The target is a HicA family addiction module toxin.

Target sequence: MGRLAGFSYKEIIKILKSFGFVFHRQAAGRHEIWFNPDTNRYTTIPNHSGDMPEGTLRAILRQAGISPDEFLERS

Starting binder sequence: DMEYLMKNLTSKAAEEFFKAFENTPHAKIGKVYKKKIKAAIKAGDKDKTAELIQELLGEPNNPDIMDAFFSVADRQ

Computed backbone of the complex, before any changes:
């Protein structure tokens, strides 16, 4: 869906922090692993400049256990 | 692009990815997904390949599996 377009790394991190995600560790390349101790879920987030591709954000949210509607509600 | 990396995973990268956790507690689930993912790659089914990888990344939801995937995918 086009509604997940236009979010930067910084904006995504701010929203994920509101769900309880904290930085866990650096992974390969620019990828970071973030962890939510309330749900015991990890997600992977690439740290690059520019807008996050929509499919990548969708993958981040799926790993995080967050629906697109929940994410957008807090954006 | 994570979605691009998952859709376009090569057979070589898939082998390297699954080798990374053969000797871990996740070896059994890795073995099941290895067969499915390699078959999807051989069939040229990019959507199925990405879906299977998403399942594997989400369904033990394990940071070491995630790290292993991006270690090989970023190199392909």
């Amino acid at each position: 869906m086009g509604r997940l377009a236009g979010f930067s790394y910084k904006e995504i991190i701010k929203i994920l922090k509101s769900f309880g995600f904290v930085f866990h560790r650096q992974a390969a390349g620019r990828h970071e692993i973030w962890f939510n101790p309330d749900t015991n879920r990890y997600t992977t987030i690439p740290n690059h400049s520019g807008d996050m591709p929509e499919g990548t954000l969708r993958a981040i949210l799926r790993q995080a256990g967050i629906s697109p509607d929940e994410f957008l509600e807090r954006s | 692009d994570m979605e691009y990396l998952m859709k376009n995973l090569t057979s070589k990268a898939a082998e390297e990815f699954f080798k990374a956790f053969e000797n871990t507690p996740h070896a059994k689930i890795g073995k099941v997904y290895k067969k499915k993912i390699k078959a999807a790659i051989k069939a040229g089914d990019k959507d199925k390949t990405a879906e299977l990888i998403q399942e594997l990344l989400g369904e033990p939801n394990n940071p070491d599996i995630m790290d292993a995937f991006f270690s090989v995918a970023d190199r392909q």

Every structure and outcome described here is a model's prediction, not an experimental result.

The first candidate models phenylalanine in place of the binder's Gln54, and it appears to impair binding relative to the starting design, which remains the current lead. The glutamine, in helix 4, lies against target Ala59 and Arg62. Phenylalanine keeps only the alanine contact, and the salt bridge from binder Glu51 to target Arg62 disappears. A rigid ring probably suits the arginine's surroundings less well than a flexible polar side chain.

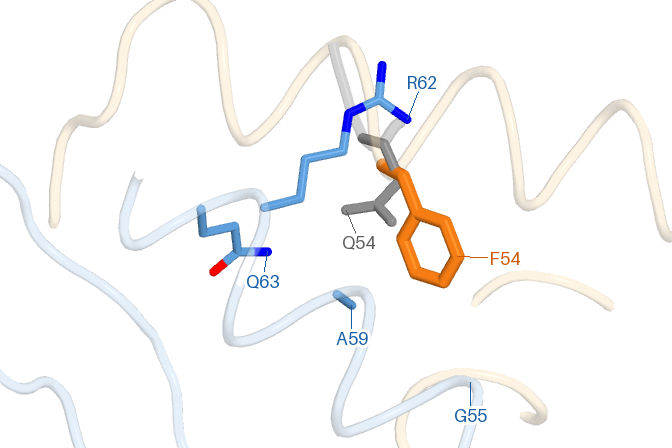
Phenylalanine (orange) in place of binder Gln54 (gray), with target Gly55, Ala59, Arg62 and Gln63 in blue. Only one of the repeated predictions is pictured each time, with dashes for its possible hydrogen bonds; only those that persist from model to model count as bonds in the text.

With alanine in place of Gly58 and glutamate in place of Pro63, the binder's predicted affinity falls sharply. In the current lead, Gly58 in helix 4 grazes target Arg41, while Pro63 in helix 5 rests on target Ile33 and Tyr42. The candidate cannot be placed reliably on the target. A charge on that hydrophobic patch is a plausible cause, though the mutations are not tested separately.

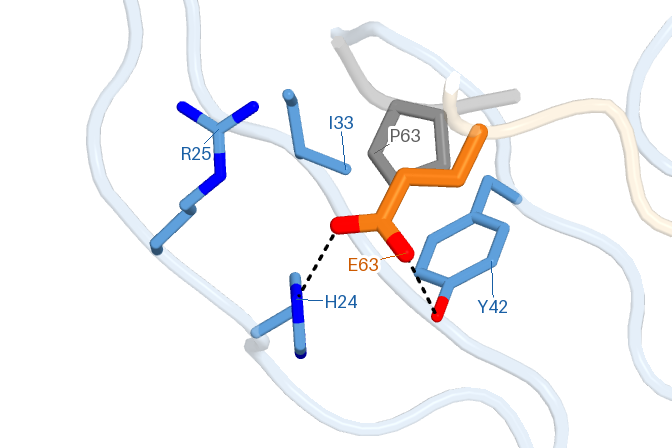
Glutamate in place of binder Pro63, with target His24, Arg25, Ile33 and Tyr42.

The binder bearing valine in place of Leu57 and phenylalanine in place of Asp64 is predicted to engage the target far less tightly than the current lead does. Leu57, in helix 4, only brushes target Gln63, whereas Asp64, in helix 5, forms a salt bridge with target Arg25. No trustworthy complex emerges, but phenylalanine cannot replace that charge pairing, which may account for the loss.

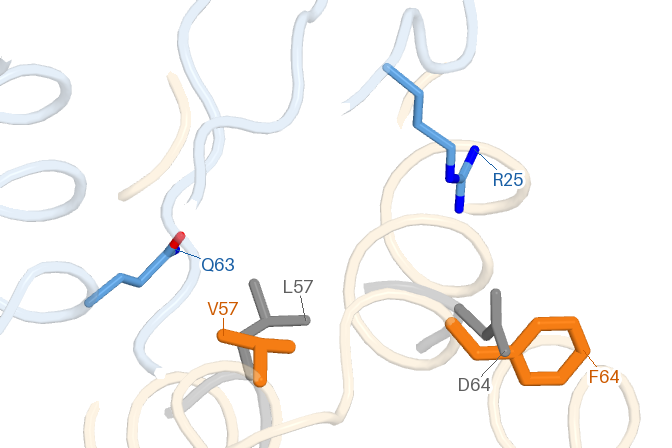
Valine in place of binder Leu57 and phenylalanine in place of Asp64, with target Arg25 and Gln63.

What is modeled next is glutamate in place of Leu5 with alanine in place of Gly58, and the pair appears to enhance binding greatly. Binder position 5, in helix 1, gives up a faint contact with target His31. Ala58 makes a backbone hydrogen bond to target Arg41 and leans on Arg62. Binder Met2 and Leu57 settle against target Pro46 and Gln63 respectively, while binder Gln54 leaves target Ala59. Alanine may steady helix 4 better than glycine, though either mutation could be responsible. Its presence here also points to glutamate at 63 as the earlier problem. This candidate becomes the current lead.

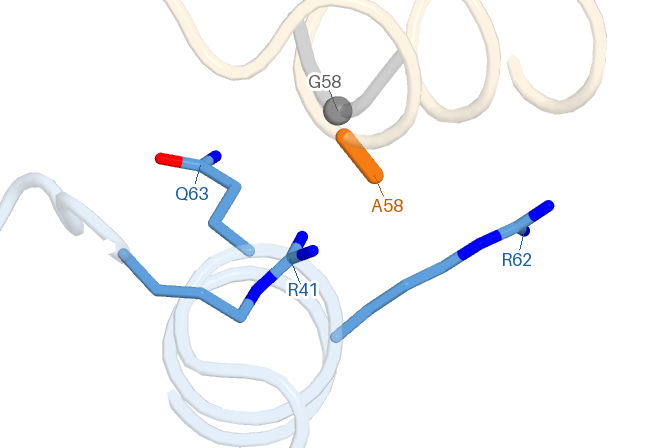
Alanine in place of binder Gly58, with target Arg41, Arg62 and Gln63.

It is through phenylalanine in place of Met6 and serine in place of Thr10 that the binder is next modified, and its computed affinity rises. Met6, in helix 1, only skims target Ala59 and Gln63, whereas phenylalanine sits against Ala59. Binder position 10, in a loop, has no lasting contact either way. Fuller hydrophobic packing is the likelier explanation, and both mutations are carried forward.

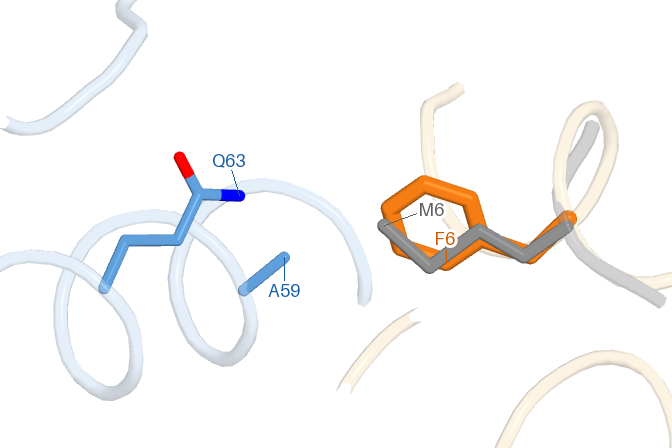
Phenylalanine in place of binder Met6, with target Ala59 and Gln63.

The binder bearing valine in place of Pro60 is expected to engage the target more tightly than the current lead does. Neither residue, at the end of helix 4, keeps up a target contact. Neighboring Asn61 shifts a hydrogen bond from the backbone of target Gln63 to that of Asn40 and stops resting on target Tyr42, while binder Leu57 leaves target Gln63. The benefit seems indirect, perhaps from releasing proline's backbone constraint. Val60 joins the current lead.

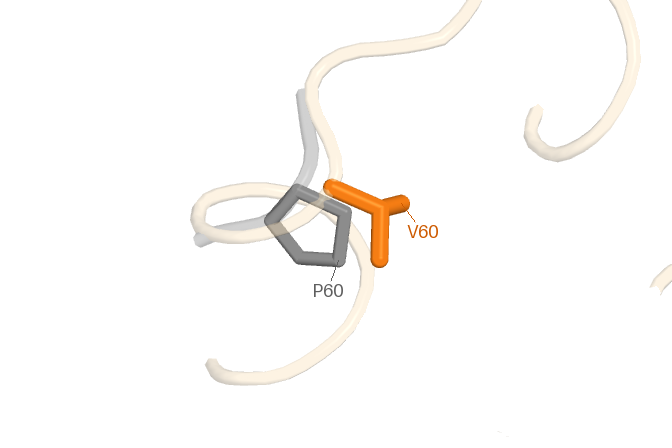
Valine in place of binder Pro60, with no target residue near enough to be drawn.

Modeled together, lysine in place of Glu5 and valine in place of Asp74 appear to leave binding unaffected. Lysine reaches target His31. In helix 5, aspartate's hydrogen bond to the backbone of target Gly29 gives way to a nonpolar contact with target Ala28. The exchanges may balance or simply matter little, and neither mutation is kept.

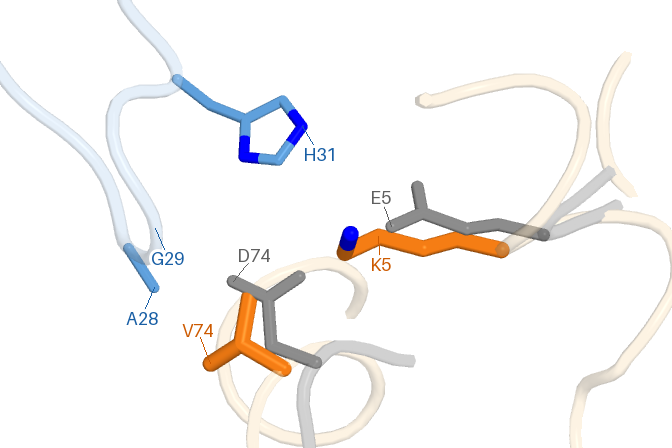
Valine in place of binder Asp74 and lysine in place of Glu5, with target Ala28, Gly29 and His31.

With leucine in place of Lys38 and aspartate in place of Ser71, the binder's predicted affinity holds steady. Position 38, in helix 3, makes no persistent target contact, and position 71, in helix 5, only grazes target Ala28 with either side chain. Both seem too peripheral for these mutations to register, and the current lead stands.

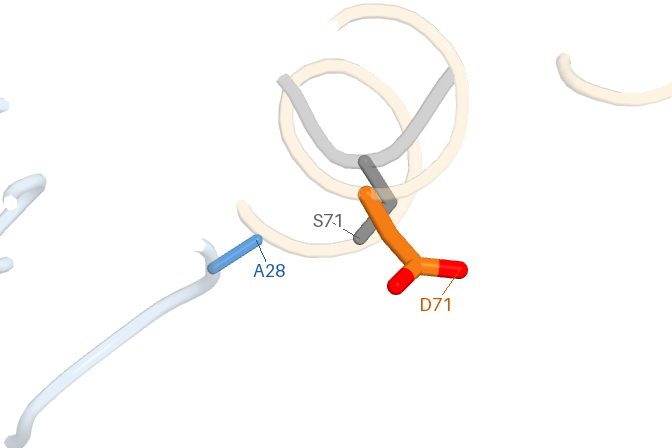
Aspartate in place of binder Ser71, with target Ala28.

The binder bearing isoleucine in place of Met66 is computed to engage the target about as tightly as the current lead does. This helix 5 methionine lies across target Tyr42, Thr43 and Gln63. Isoleucine meets target Ile33 instead, and binder Phe6 loses target Ala59. One hydrophobic contact apparently substitutes for another, and methionine is retained.

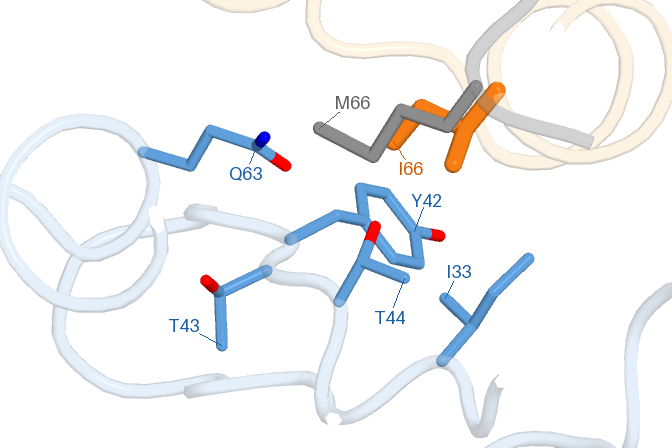
Isoleucine in place of binder Met66, with target Ile33, Tyr42, Thr43, Thr44 and Gln63.

What is modeled here is tyrosine in place of both Asp1 and Phe70, and it appears to impair binding. At the binder's N-terminus, tyrosine keeps the contact with target Pro53 and adds His48, but loses aspartate's hydrogen bond to target Thr56. In helix 5, Tyr70 covers target His31 and Thr44 just as phenylalanine does. Terminal bulk or a poorly accommodated hydroxyl at 70 could be the cost, but the contacts do not settle it.

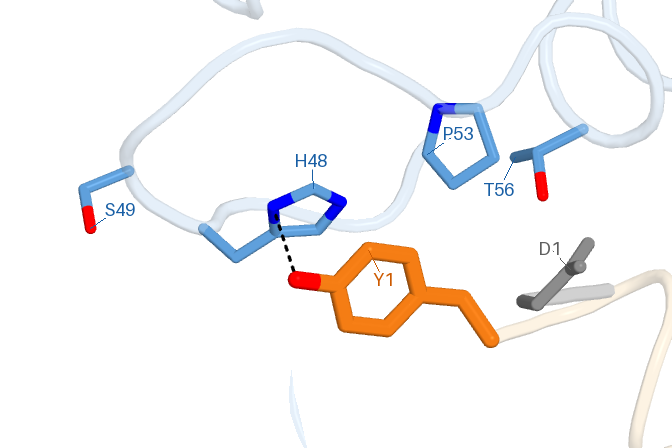
Tyrosine in place of binder Asp1, with target His48, Ser49, Pro53 and Thr56.

When the binder takes glutamate in place of Asp64 and phenylalanine in place of Met66, its predicted affinity falls. Glutamate keeps the charge, yet the salt bridge to target Arg25 dwindles to a glancing contact. Phenylalanine retains methionine's partners, while binder Asp67 loses its hydrogen bond to the backbone of target Ala28. Side-chain length may matter at 64, although the ring at 66 could also contribute.

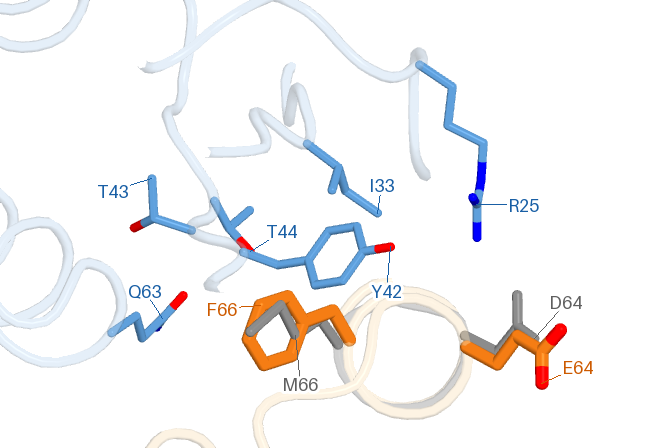
Phenylalanine in place of binder Met66 and glutamate in place of Asp64, with target Arg25, Ile33, Tyr42, Thr43 and Gln63.

The binder bearing glutamate in place of Ala58 and tryptophan in place of Asp67 is predicted to hold the target about as tightly as the current lead does. Glu58 adds a salt bridge to target Arg62 and a backbone hydrogen bond to Gln63. In helix 5, tryptophan gives up aspartate's salt bridge to target Arg25 and hydrogen bond to Ala28, lying along target Arg25 and Ala27 and bonding to the Gln26 backbone. Gains and losses may cancel, and neither mutation is adopted.

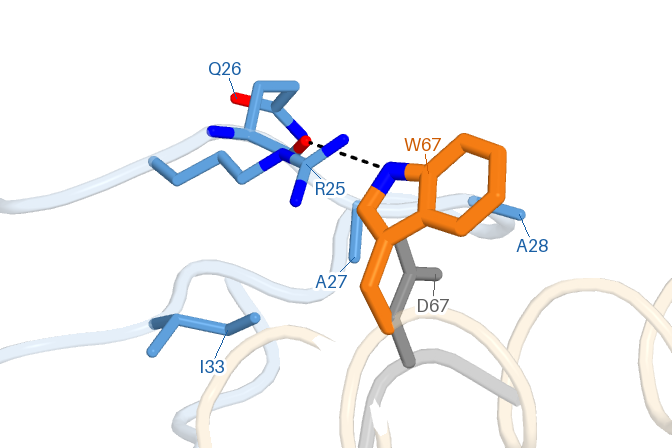
Tryptophan in place of binder Asp67, with target Arg25, Gln26, Ala27, Ala28 and Ile33.

In the model, leucine in place of Pro63 together with glutamine in place of Asp64 appears to impair binding severely. Leucine still covers target Ile33 and Tyr42 and reaches His24, but the backbone hydrogen bond to target Arg25 is gone. Neutral glutamine loses the salt bridge to the same arginine, and binder Asp67 lets go of target Ala27 and Ala28. A loosened hold around target Arg25 is the likely cause.

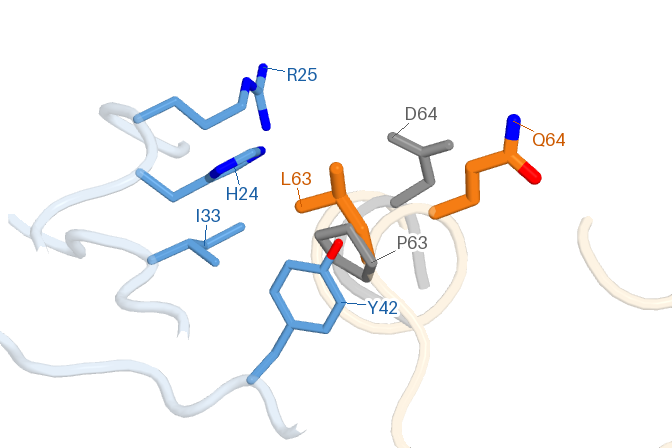
Leucine in place of binder Pro63 and glutamine in place of Asp64, with target His24, Arg25, Ile33 and Tyr42.

It is through isoleucine in place of Asn61 and tyrosine in place of Ser71 that this candidate differs, and its computed affinity drops steeply. From the loop between helices 4 and 5, Asn61 hydrogen-bonds to the backbone of target Asn40 and Tyr42. Isoleucine still touches target Arg41, but its side chain cannot make those bonds, and binder Ala58 loses its own bond to that arginine. These losses probably outweigh the tyrosine's closer contact with target Ala28.

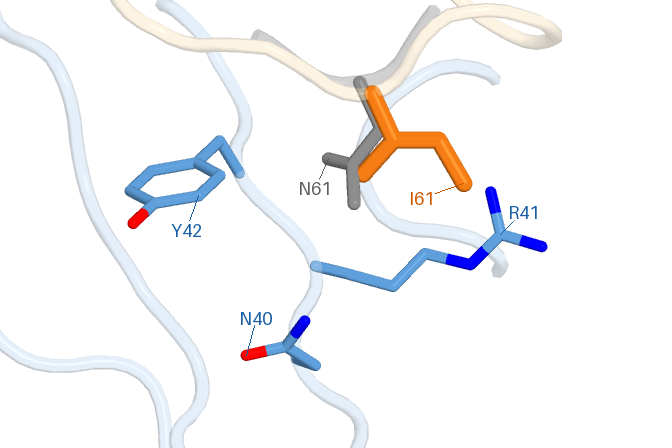
Isoleucine in place of binder Asn61, with target Asn40, Arg41 and Tyr42.

The binder bearing alanine in place of Gln54 is expected to engage the target less tightly than the current lead does. Alanine scarcely reaches target Arg62, which glutamine lies against, and binder Phe6 slips off target Ala59. Binder Ala58 gains contact with the arginine, apparently without making up the difference.

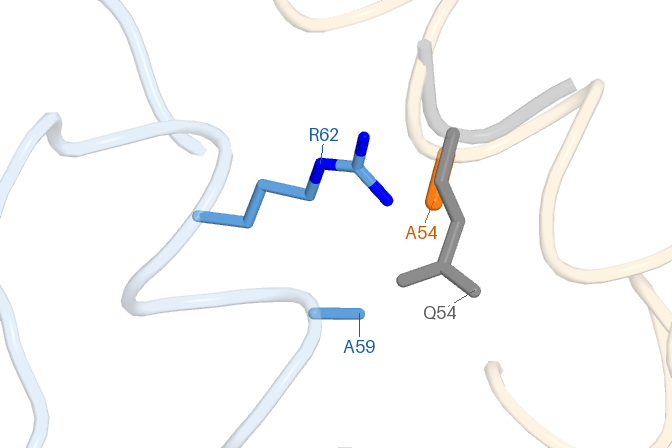
Alanine in place of binder Gln54, with target Ala59 and Arg62.

What is modeled in this case is leucine in place of Phe6, and it appears to weaken binding. Leucine only brushes target Ala59, where the ring makes full contact, although binder Leu57 regains target Gln63. Since methionine also falls short of that alanine, hydrophobicity alone seems insufficient, and the ring's size or shape probably matters.

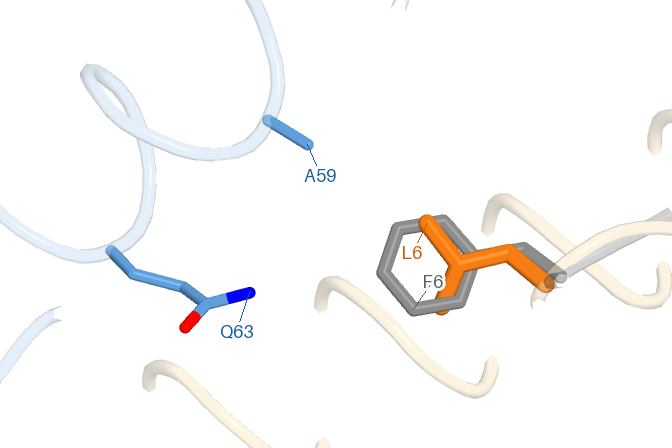
Leucine in place of binder Phe6, with target Ala59 and Gln63.

With threonine in place of Asp1, the binder's predicted affinity is essentially unchanged. Threonine stays against target Pro53 but drops the hydrogen bond to Thr56. That bond therefore looks dispensable, and its loss alone is unlikely to explain the double tyrosine candidate. The current lead keeps Asp1.

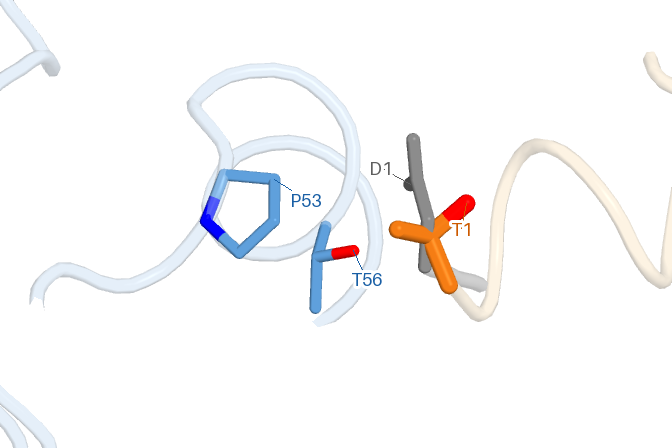
Threonine in place of binder Asp1, with target Pro53 and Thr56.

The binder bearing leucine in place of Asp74 is modeled as engaging the target about as tightly as the current lead does. Like valine earlier, leucine trades the hydrogen bond to the backbone of target Gly29 for contact with Ala28. This target loop seems to accept either chemistry, and the mutation is not carried forward.

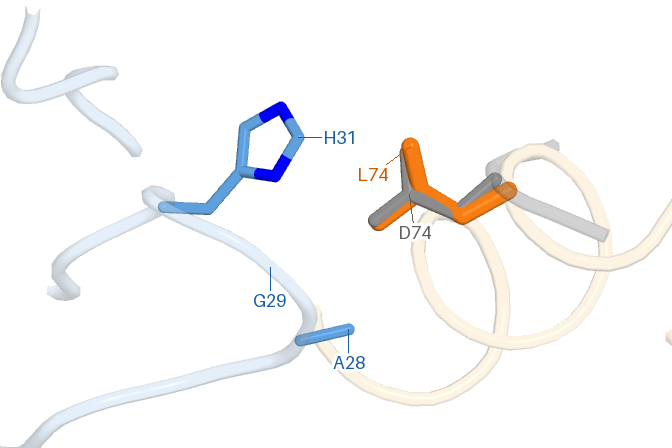
Leucine in place of binder Asp74, with target Ala28, Gly29 and His31.

Tryptophan in place of Gln54, when modeled, appears to impair binding greatly. The indole meets target Ala59 instead of Arg62, and binder Glu51 loses its salt bridge to that arginine, as it does with phenylalanine at 54. Binder Asp67 also loses its hydrogen bond to target Ala28, suggesting that the larger ring disturbs the fit well beyond its own site.

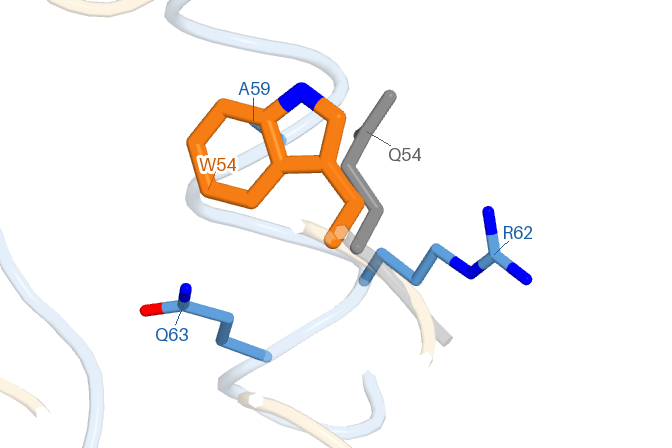
Tryptophan in place of binder Gln54, with target Ala59, Arg62 and Gln63.

The best design overall carries glutamate in place of Leu5, phenylalanine in place of Met6, serine in place of Thr10, alanine in place of Gly58 and valine in place of Pro60. It is predicted to bind far better than the starting design, with a confidently modeled interface.

Final binder sequence: DMEYEFKNLSSKAAEEFFKAFENTPHAKIGKVYKKKIKAAIKAGDKDKTAELIQELLAEVNNPDIMDAFFSVADRQ

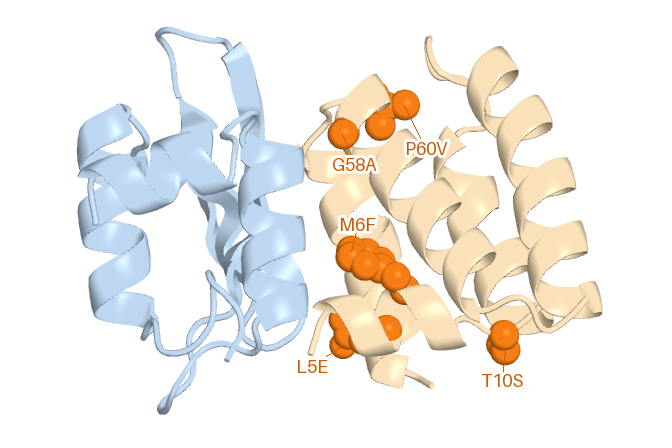
The whole final complex, with the target in pale blue, the binder in pale orange and the side chains that differ from the start as orange spheres.

The predictions favor a binder that pairs acidic side chains with the target's arginines: Asp64 and Asp67 with target Arg25, and Glu51 with target Arg62. Every candidate replacing Asp64 fares worse, even with glutamate, though each carries a second mutation. Asp67 can give way to tryptophan, at least alongside glutamate at 58. At binder position 54, glutamine is preferred over both alanine and aromatic rings. Along target Asn40 to Tyr42, the models favor hydrogen bonds from the binder's Ala58 backbone and Asn61 amide, with valine rather than proline at 60.

For nonpolar contact, they favor the binder's aromatic Phe6 over target Ala59, compact Pro63 on target Ile33 and Tyr42, and methionine or isoleucine at 66. Binder Met2 and Phe70 both lie against target His31, though neither is tested alone. Binder positions 5, 38 and 74 appear tolerant, as do threonine at 1 and aspartate at 71. The predictions argue against rings or truncation at 54 and smaller side chains at 6 and, on the evidence of paired mutations, against a nonpolar residue at 61, a charge at 63 or loss of the short acid at 64.